Mutating a minibinder against a rubrerythrin diiron-binding domain-containing protein

Target sequence: MTQYNPAELLQFAVSIEKNGERFYRKAKELTEDEEVRKLFHWLALEEVKHDRVFSKVLERTETFESMEQFPAEYFEYLRAFVENVVFTPERMDEIAAKIRDSRTAIEFAMQREKDTILFYFELREHVVEEDRYMVEQIIREERVHYSSLARLLEQLED

Starting binder, 93 residues: QLFLLFDDEDLEELIDRFIEYLDKLVDNGDPDFDGNFSKEDREIIRIYIEEFRNNGADDFFDFILELAEFLEDNGFEDLVVVFLDLANEILMQ

Backbone model:
């Protein structure tokens, strides 16, 4: 059993959201379809909002110190999962180079939203009850993000 | 409609809720709001909203994006969070 502070998971959430904002702003730069650009702009603003929410939760969690005990393999799983979602600046450039059109950008964005939702389900289980409501709200918003991207993809394929 | 996540009635509701929040912020404050927010600040925002609506936002999604940029540019970054939260509440009704 390994003790850890839930603040570590919240630091991951902040990193995920900052990475998401960078991705959406870059994806907007690389696409010319105005409807796609508008959605990416909205999604970048939503990622900024989520960053601010998680940053505030992180501050409270660091202040109140909370220790949990987990099997070491569970924590390693969580860290490995986050590494698939949070990109270094170098990896972000590689992904941006693969964005050739609006369809490709949207498909990657949908995969990102899905992976983010999966991580936030894990995070939800490790925050105090008051903060759990905020995580659940963000999960619902990420579902809307995914649905909006999926509908836009459908329109482009027609 | 994918980009028109909001119809005209949704936009009117969003603006009404946002203005109501601004009124409460001036009158009562908000412990989660950083900094001062004055009656004059509220009026600046109200005037911008009315000018933007009157100048013919053809796409209400554009209006949301332009208002968010206005708030950022004028140092009302905490209000962007509030505005987007209200927008999401309406989307999820």
């Amino acid at each position: 059993m390994t003790q850890y502070n839930p603040a570590e998971l919240l630091q991951f959430a902040v990193s995920i959201e900052k990475n998401g904002e960078r991705f959406y702003r870059k994806a907007k730069e690389l696409t010319e379809d105005e409807e796609v650009r508008k959605l990416f702009h909205w999604l970048a603003l939503e990622e900024v909002k989520h960053d601010r929410v998680f940053s505030k939760v992180l501050e409270r969690t660091e202040t109140f110190e909370s220790m949990e005990q987990f099997p070491a393999e569970y924590f390693e799983y969580l860290r490995a999962f986050v590494e698939n979602v949070v990109f270094t600046p170098e990896r972000m450039d590689e992904i941006a180079a693969k964005i050739r059109d609006s369809r490709t950008a949207i498909e990657f964005a949908m995969q990102r939203e899905k992976d983010t939702i999966l991580f936030y389900f894990e995070l939800r289980e490790h925050v105090v009850e008051e903060d759990r409501y905020m995580v659940e709200q963000i999960i619902r918003e990420e579902r809307v993000h995914y649905s909006s991207l999926a509908r836009l993809l459908e329109q482009l394929e027609d | 409609q994918l980009f028109l996540l909001f119809d005209d009635e949704d936009l009117e509701e969003l603006i009404d809720r946002f203005i109501e929040y601004l009124d409460k912020l001036v009158d009562n404050g908000d412990p989660d709001f950083d900094g001062n927010f004055s009656k004059e600040d509220r009026e600046i925002i109200r005037i911008y909203i009315e000018e933007f609506r009157n100048n013919g936002a053809d796409d209400f999604f554009d209006f949301i994006l332009e208002l968010a940029e206005f708030l950022e540019d004028n140092g009302f970054e905490d209000l962007v969070v509030v505005f987007l939260d209200l927008a999401n509440e309406i989307l999820m009704q």

The site on this rubrerythrin-domain protein is helical. Target L39, W42 and L45 form a hydrophobic patch, bordered by K38, H41, E46, K49 and R52. The binder meets it mainly through helices 3 and 4. All structures and binding effects described here are computed predictions rather than measurements. Every mutation is in the binder, and each variant is built on the running best, initially the starting design.

1. Q: What do L65Y in helix 3 and M92L in helix 4 do together? A: Predicted affinity decreases. L65 lies against target K38, H41 and W42; tyrosine keeps only H41 and adds a hydrogen bond to target K28. Residue 92 trades target E141 and V144 for R140, and binder F3 leaves target L39. Neither mutation is kept.

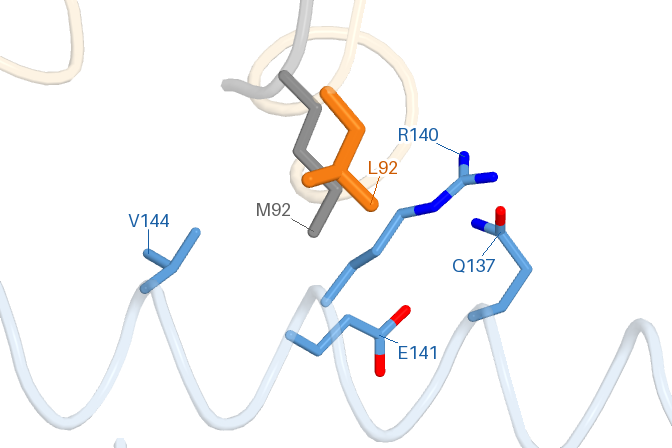
M92L near target R140, E141 and V144, with the old side chain gray, the new one orange and target residues blue. The close-ups each come from a single predicted structure, whose polar contacts are dashed; the text follows the consensus of the predictions, so the two can differ.

2. Q: How does L65Y fare alone? A: It is strongly disfavored by the calculation. The binder cannot be placed reliably, so the new contacts are unknown. Tyrosine may fit poorly where leucine meets target W42, though the milder loss alongside M92L is unexplained.

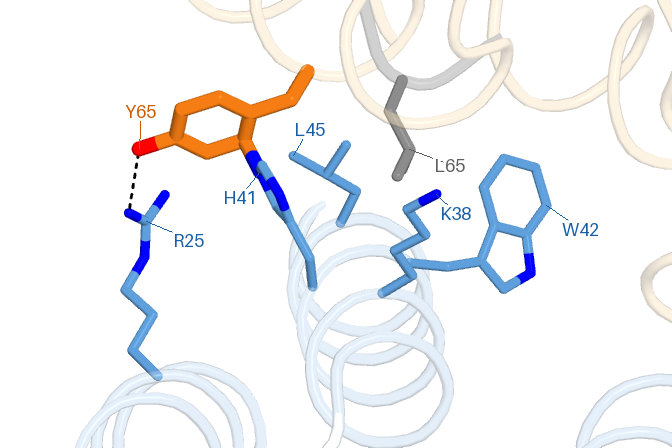
L65Y with target K38, H41 and W42.

3. Q: What follows from F61Y and A68M, both in helix 3? A: The modelled interface deteriorates. Methionine rests on target L45, which alanine only grazes, and binder A87 reaches target W42. However, residue 61 loses W42, and binder F3 loses target L39. The mutations' separate effects are unknown.

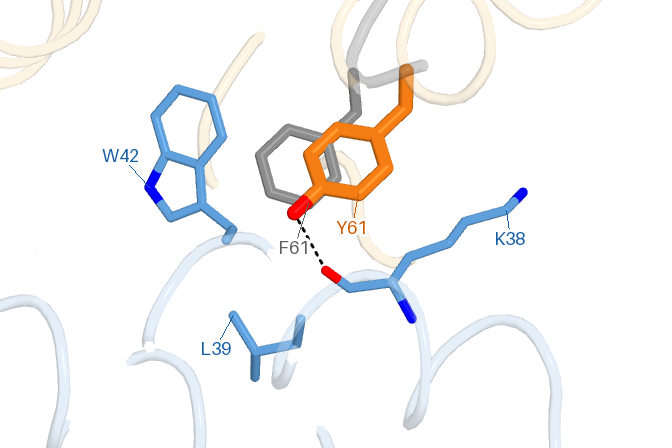
F61Y beside target K38, L39 and W42.

4. Q: What about F61L with D85P in helix 4? A: Predicted affinity decreases sharply, and no dependable binding arrangement emerges. The pair removes a ring from beside target W42 and the acid that pairs with target K49. Proline also tends to disrupt helices, so several causes are plausible.

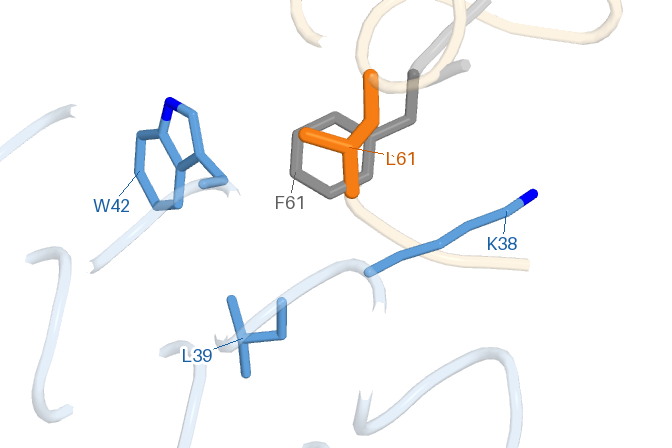
F61L beside target K38, L39 and W42.

5. Q: How do Q1G, at the N-terminus, and L65A perform? A: The modelled interface deteriorates greatly. Residue 1 exchanges a faint contact with target R151 for a backbone hydrogen bond to target E35. A65 retains target H41 but loses K38 and W42, a likely cost of its short side chain.

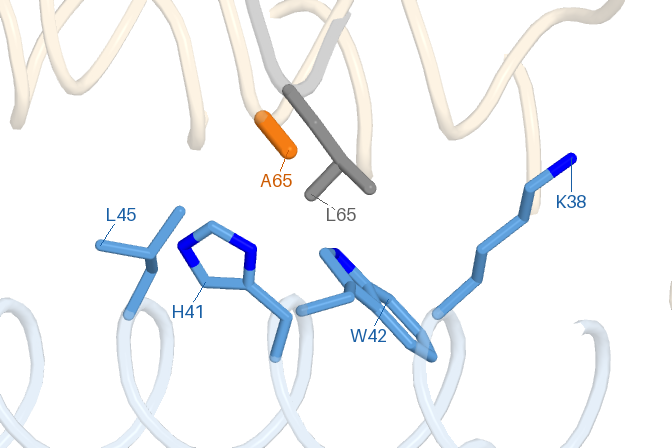
L65A with target K38, H41 and W42.

6. Q: What does E69L do in helix 3? A: The calculation disfavors it. Both side chains lie against target H41, so the contacts offer no clear explanation. Glutamate may simply suit this polar neighbor better.

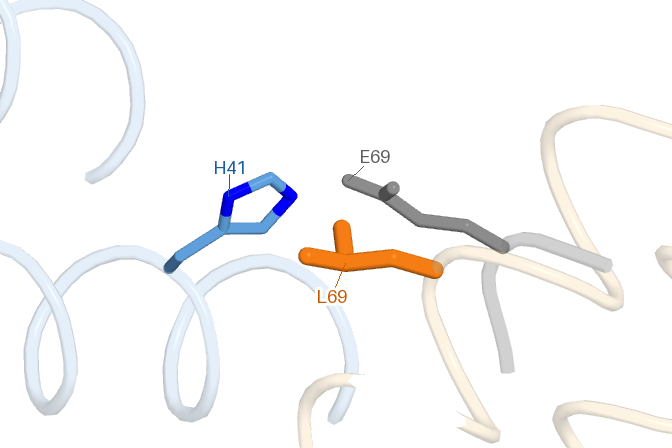
E69L next to target H41.

7. Q: What is the effect of F61N? A: Predicted affinity decreases. Phenylalanine sits against target W42, whereas the small, polar asparagine finds no lasting partner. This single mutation suggests that hydrophobic contact here is useful.

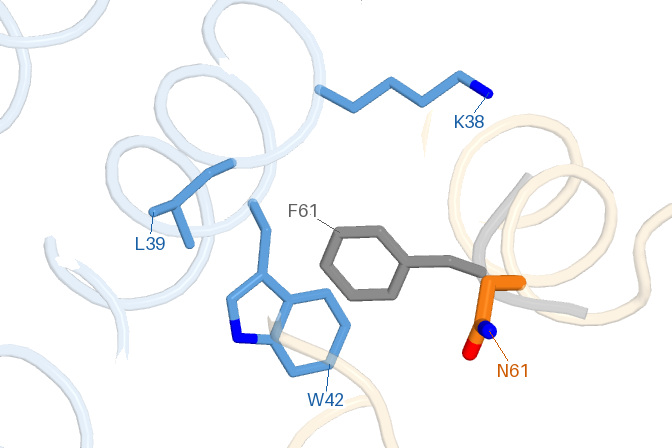
F61N beside target K38, L39 and W42.

8. Q: What happens when L65A accompanies L84A in helix 4? A: The pair is heavily disfavored by the calculation, which settles on no reliable complex. In the running best, L65 covers target K38, H41 and W42, and L84 covers target L45 and K49. Trimming both probably removes support from both helices.

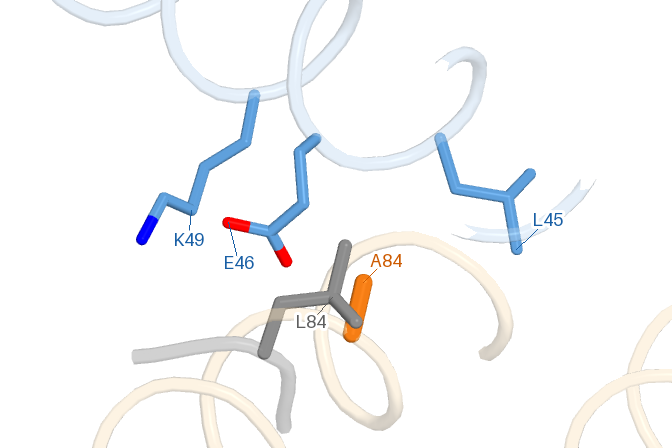
L84A facing target L45, E46 and K49.

9. Q: How does I64W in helix 3 turn out? A: There is a large decrease in predicted affinity. Tryptophan keeps isoleucine's contact with target W42 and adds L45, while binder L84 gains target E46. These gains do not explain the loss; the bulky ring may strain the fit.

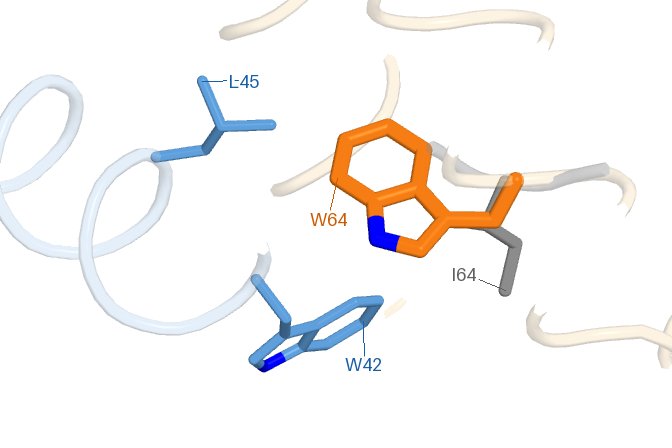
I64W near target W42 and L45.

10. Q: What comes of L65W with D85E? A: The modelled interface deteriorates markedly. W65 touches target K38 and H41 but no longer W42. E85 keeps its charge yet loses the salt bridge to target K49. Either loss could matter, despite a new hydrogen bond from binder N88 to target E141.

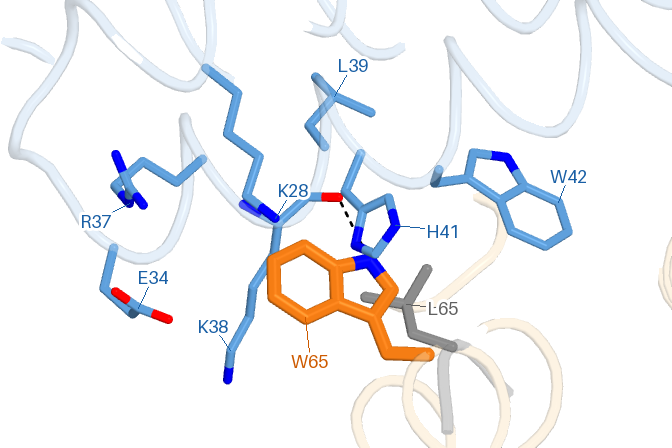
L65W among target K38, H41 and W42.

11. Q: What does A68L do? A: Predicted affinity is essentially unchanged. Where alanine brushes target L45, leucine presses against both L45 and W42. Binder L5 and A87 also reach W42, but the extra contacts bring no clear benefit. The starting design remains the running best.

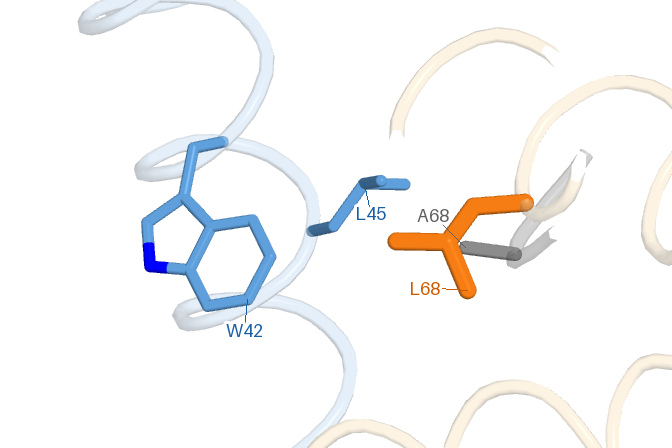
A68L near target W42 and L45.

12. Q: How do L2D in the N-terminal loop and F60V in helix 3 fare? A: The modelled interface improves, and both mutations enter the running best. Residue 2 leaves target S148 and R151 and just brushes Q155, while residue 60 has no stable target contact before or after. Elsewhere, binder F3, F61 and A87 gain target R151, L39 and W42, respectively. The benefit may be indirect and cannot be assigned to either mutation.

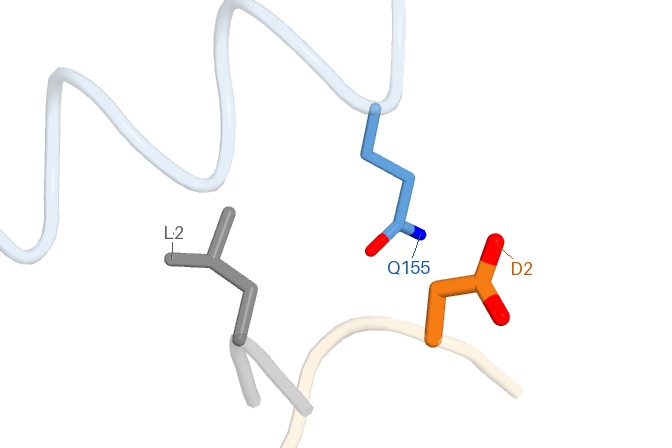
L2D near target Q155, with the old binder laid onto the new pose.

13. Q: What does E69L do in this background? A: Predicted affinity decreases again. Here E69 forms a hydrogen bond with target H41, which leucine cannot make, supporting a preference for a polar side chain. Loop contacts also rearrange, and binder D34 loses its salt bridge to target K56. E69 stays.

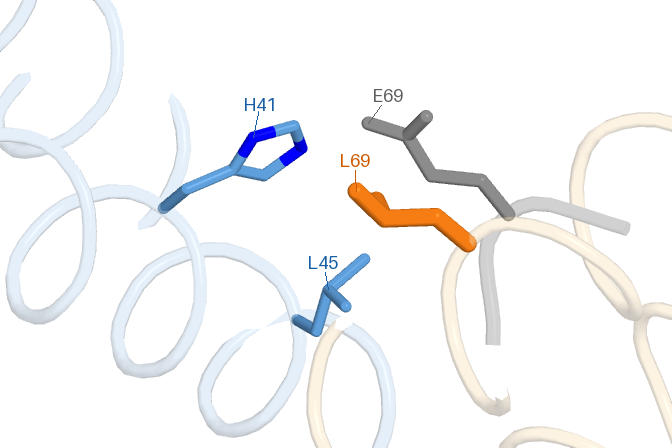
E69L with target H41 and L45.

14. Q: What about the loop mutations F3W and D34S? A: They are disfavored by the calculation and dropped. Tryptophan adds contact with target K38 and a hydrogen bond to E35, but the backbone bond to target Q155 disappears. Serine gives up the salt bridge to target K56, and binder F61 and M92 lose target L39 and E141, respectively. The losses may outweigh the gains.

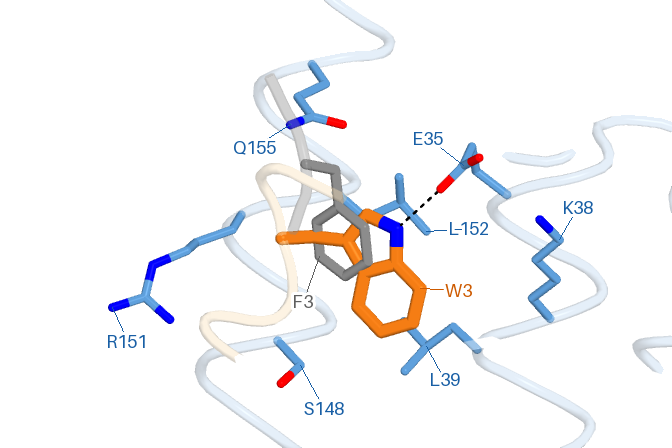
F3W among target E35, K38, L39, R151 and L152.

15. Q: What is the effect of A68G? A: Predicted affinity increases, making this the running best. Glycine, like alanine, only skims target L45. Neighboring binder E69 gains a salt bridge to target R25, although some loop contacts are lost and binder D34 and E72 approach like charges. Removing the methyl group may let helix 3 settle differently.

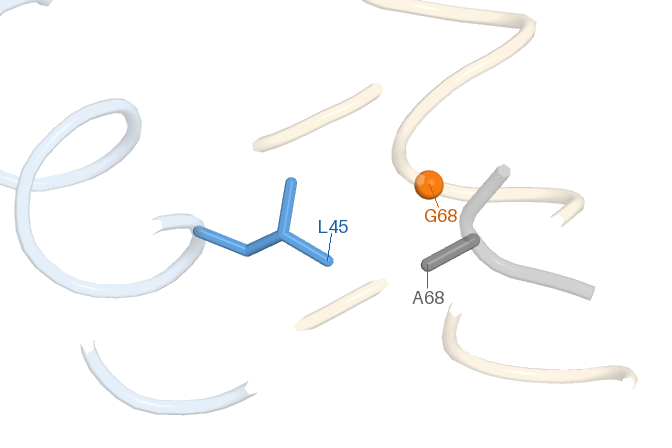
A68G next to target L45.

16. Q: How does L84Q perform? A: The modelled interface deteriorates severely, so L84 stays. Glutamine still touches target W42, L45 and K49, and adds hydrogen bonds to target E46 and the L45 backbone. But the binder shifts, breaking the links from its D32 and D34 to target K56 and R52. The new bonds may not repay the cost of burying a polar group.

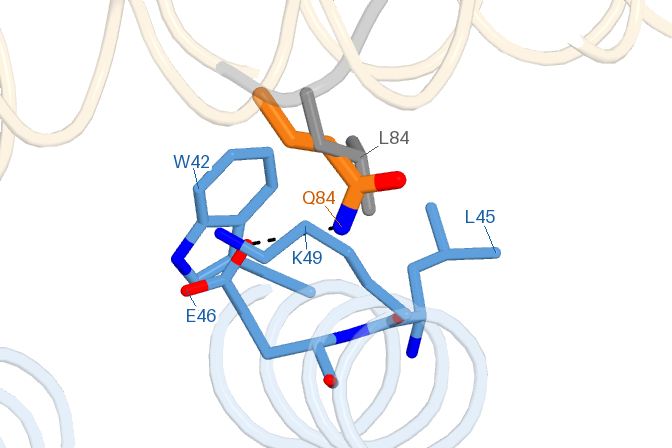
L84Q facing target W42, L45, E46 and K49.

The overall best carries L2D, F60V and A68G. The calculation strongly favors it over the start and models its interface with confidence.

Final binder: QDFLLFDDEDLEELIDRFIEYLDKLVDNGDPDFDGNFSKEDREIIRIYIEEFRNNGADDVFDFILELGEFLEDNGFEDLVVVFLDLANEILMQ

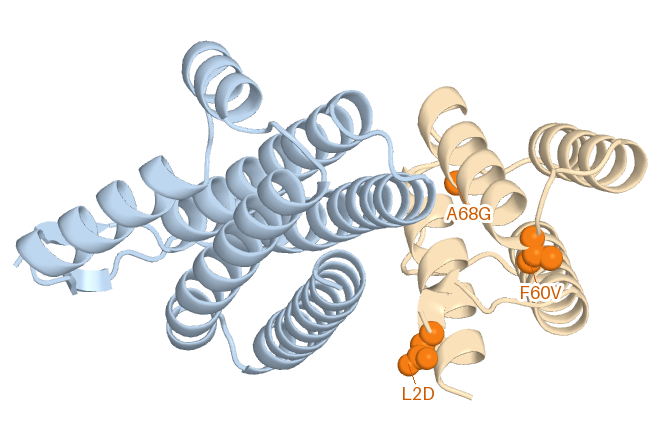
The final complex, with the target pale blue, the binder pale orange and side chains that differ from the start as orange spheres.

The predictions favor a binder that covers target W42 and its neighbors with well-fitted hydrophobic side chains: phenylalanine at 61 and leucines at 65 and 84. Glycine is favored at binder position 68, where leucine adds contacts without benefit. D2 and V60 are supported only as a pair.

Around this center, the favored design meets the target's basic residues with acids. Binder D59 and D62 pair with target K38, binder E69 and E72 with target R25, binder D85 with target K49, and binder D34, E77 and D78 with target R52. Among these acids, only E69 is tested alone. Binder N88 adds a hydrogen bond to target E46.

The predictions argue against bulky rings at binder positions 64 and 65, polar replacements at 61 and 84, and leucine at 69. Alanine at 65 or 84 and replacements of D85 also look unfavorable, though they appear only in combinations.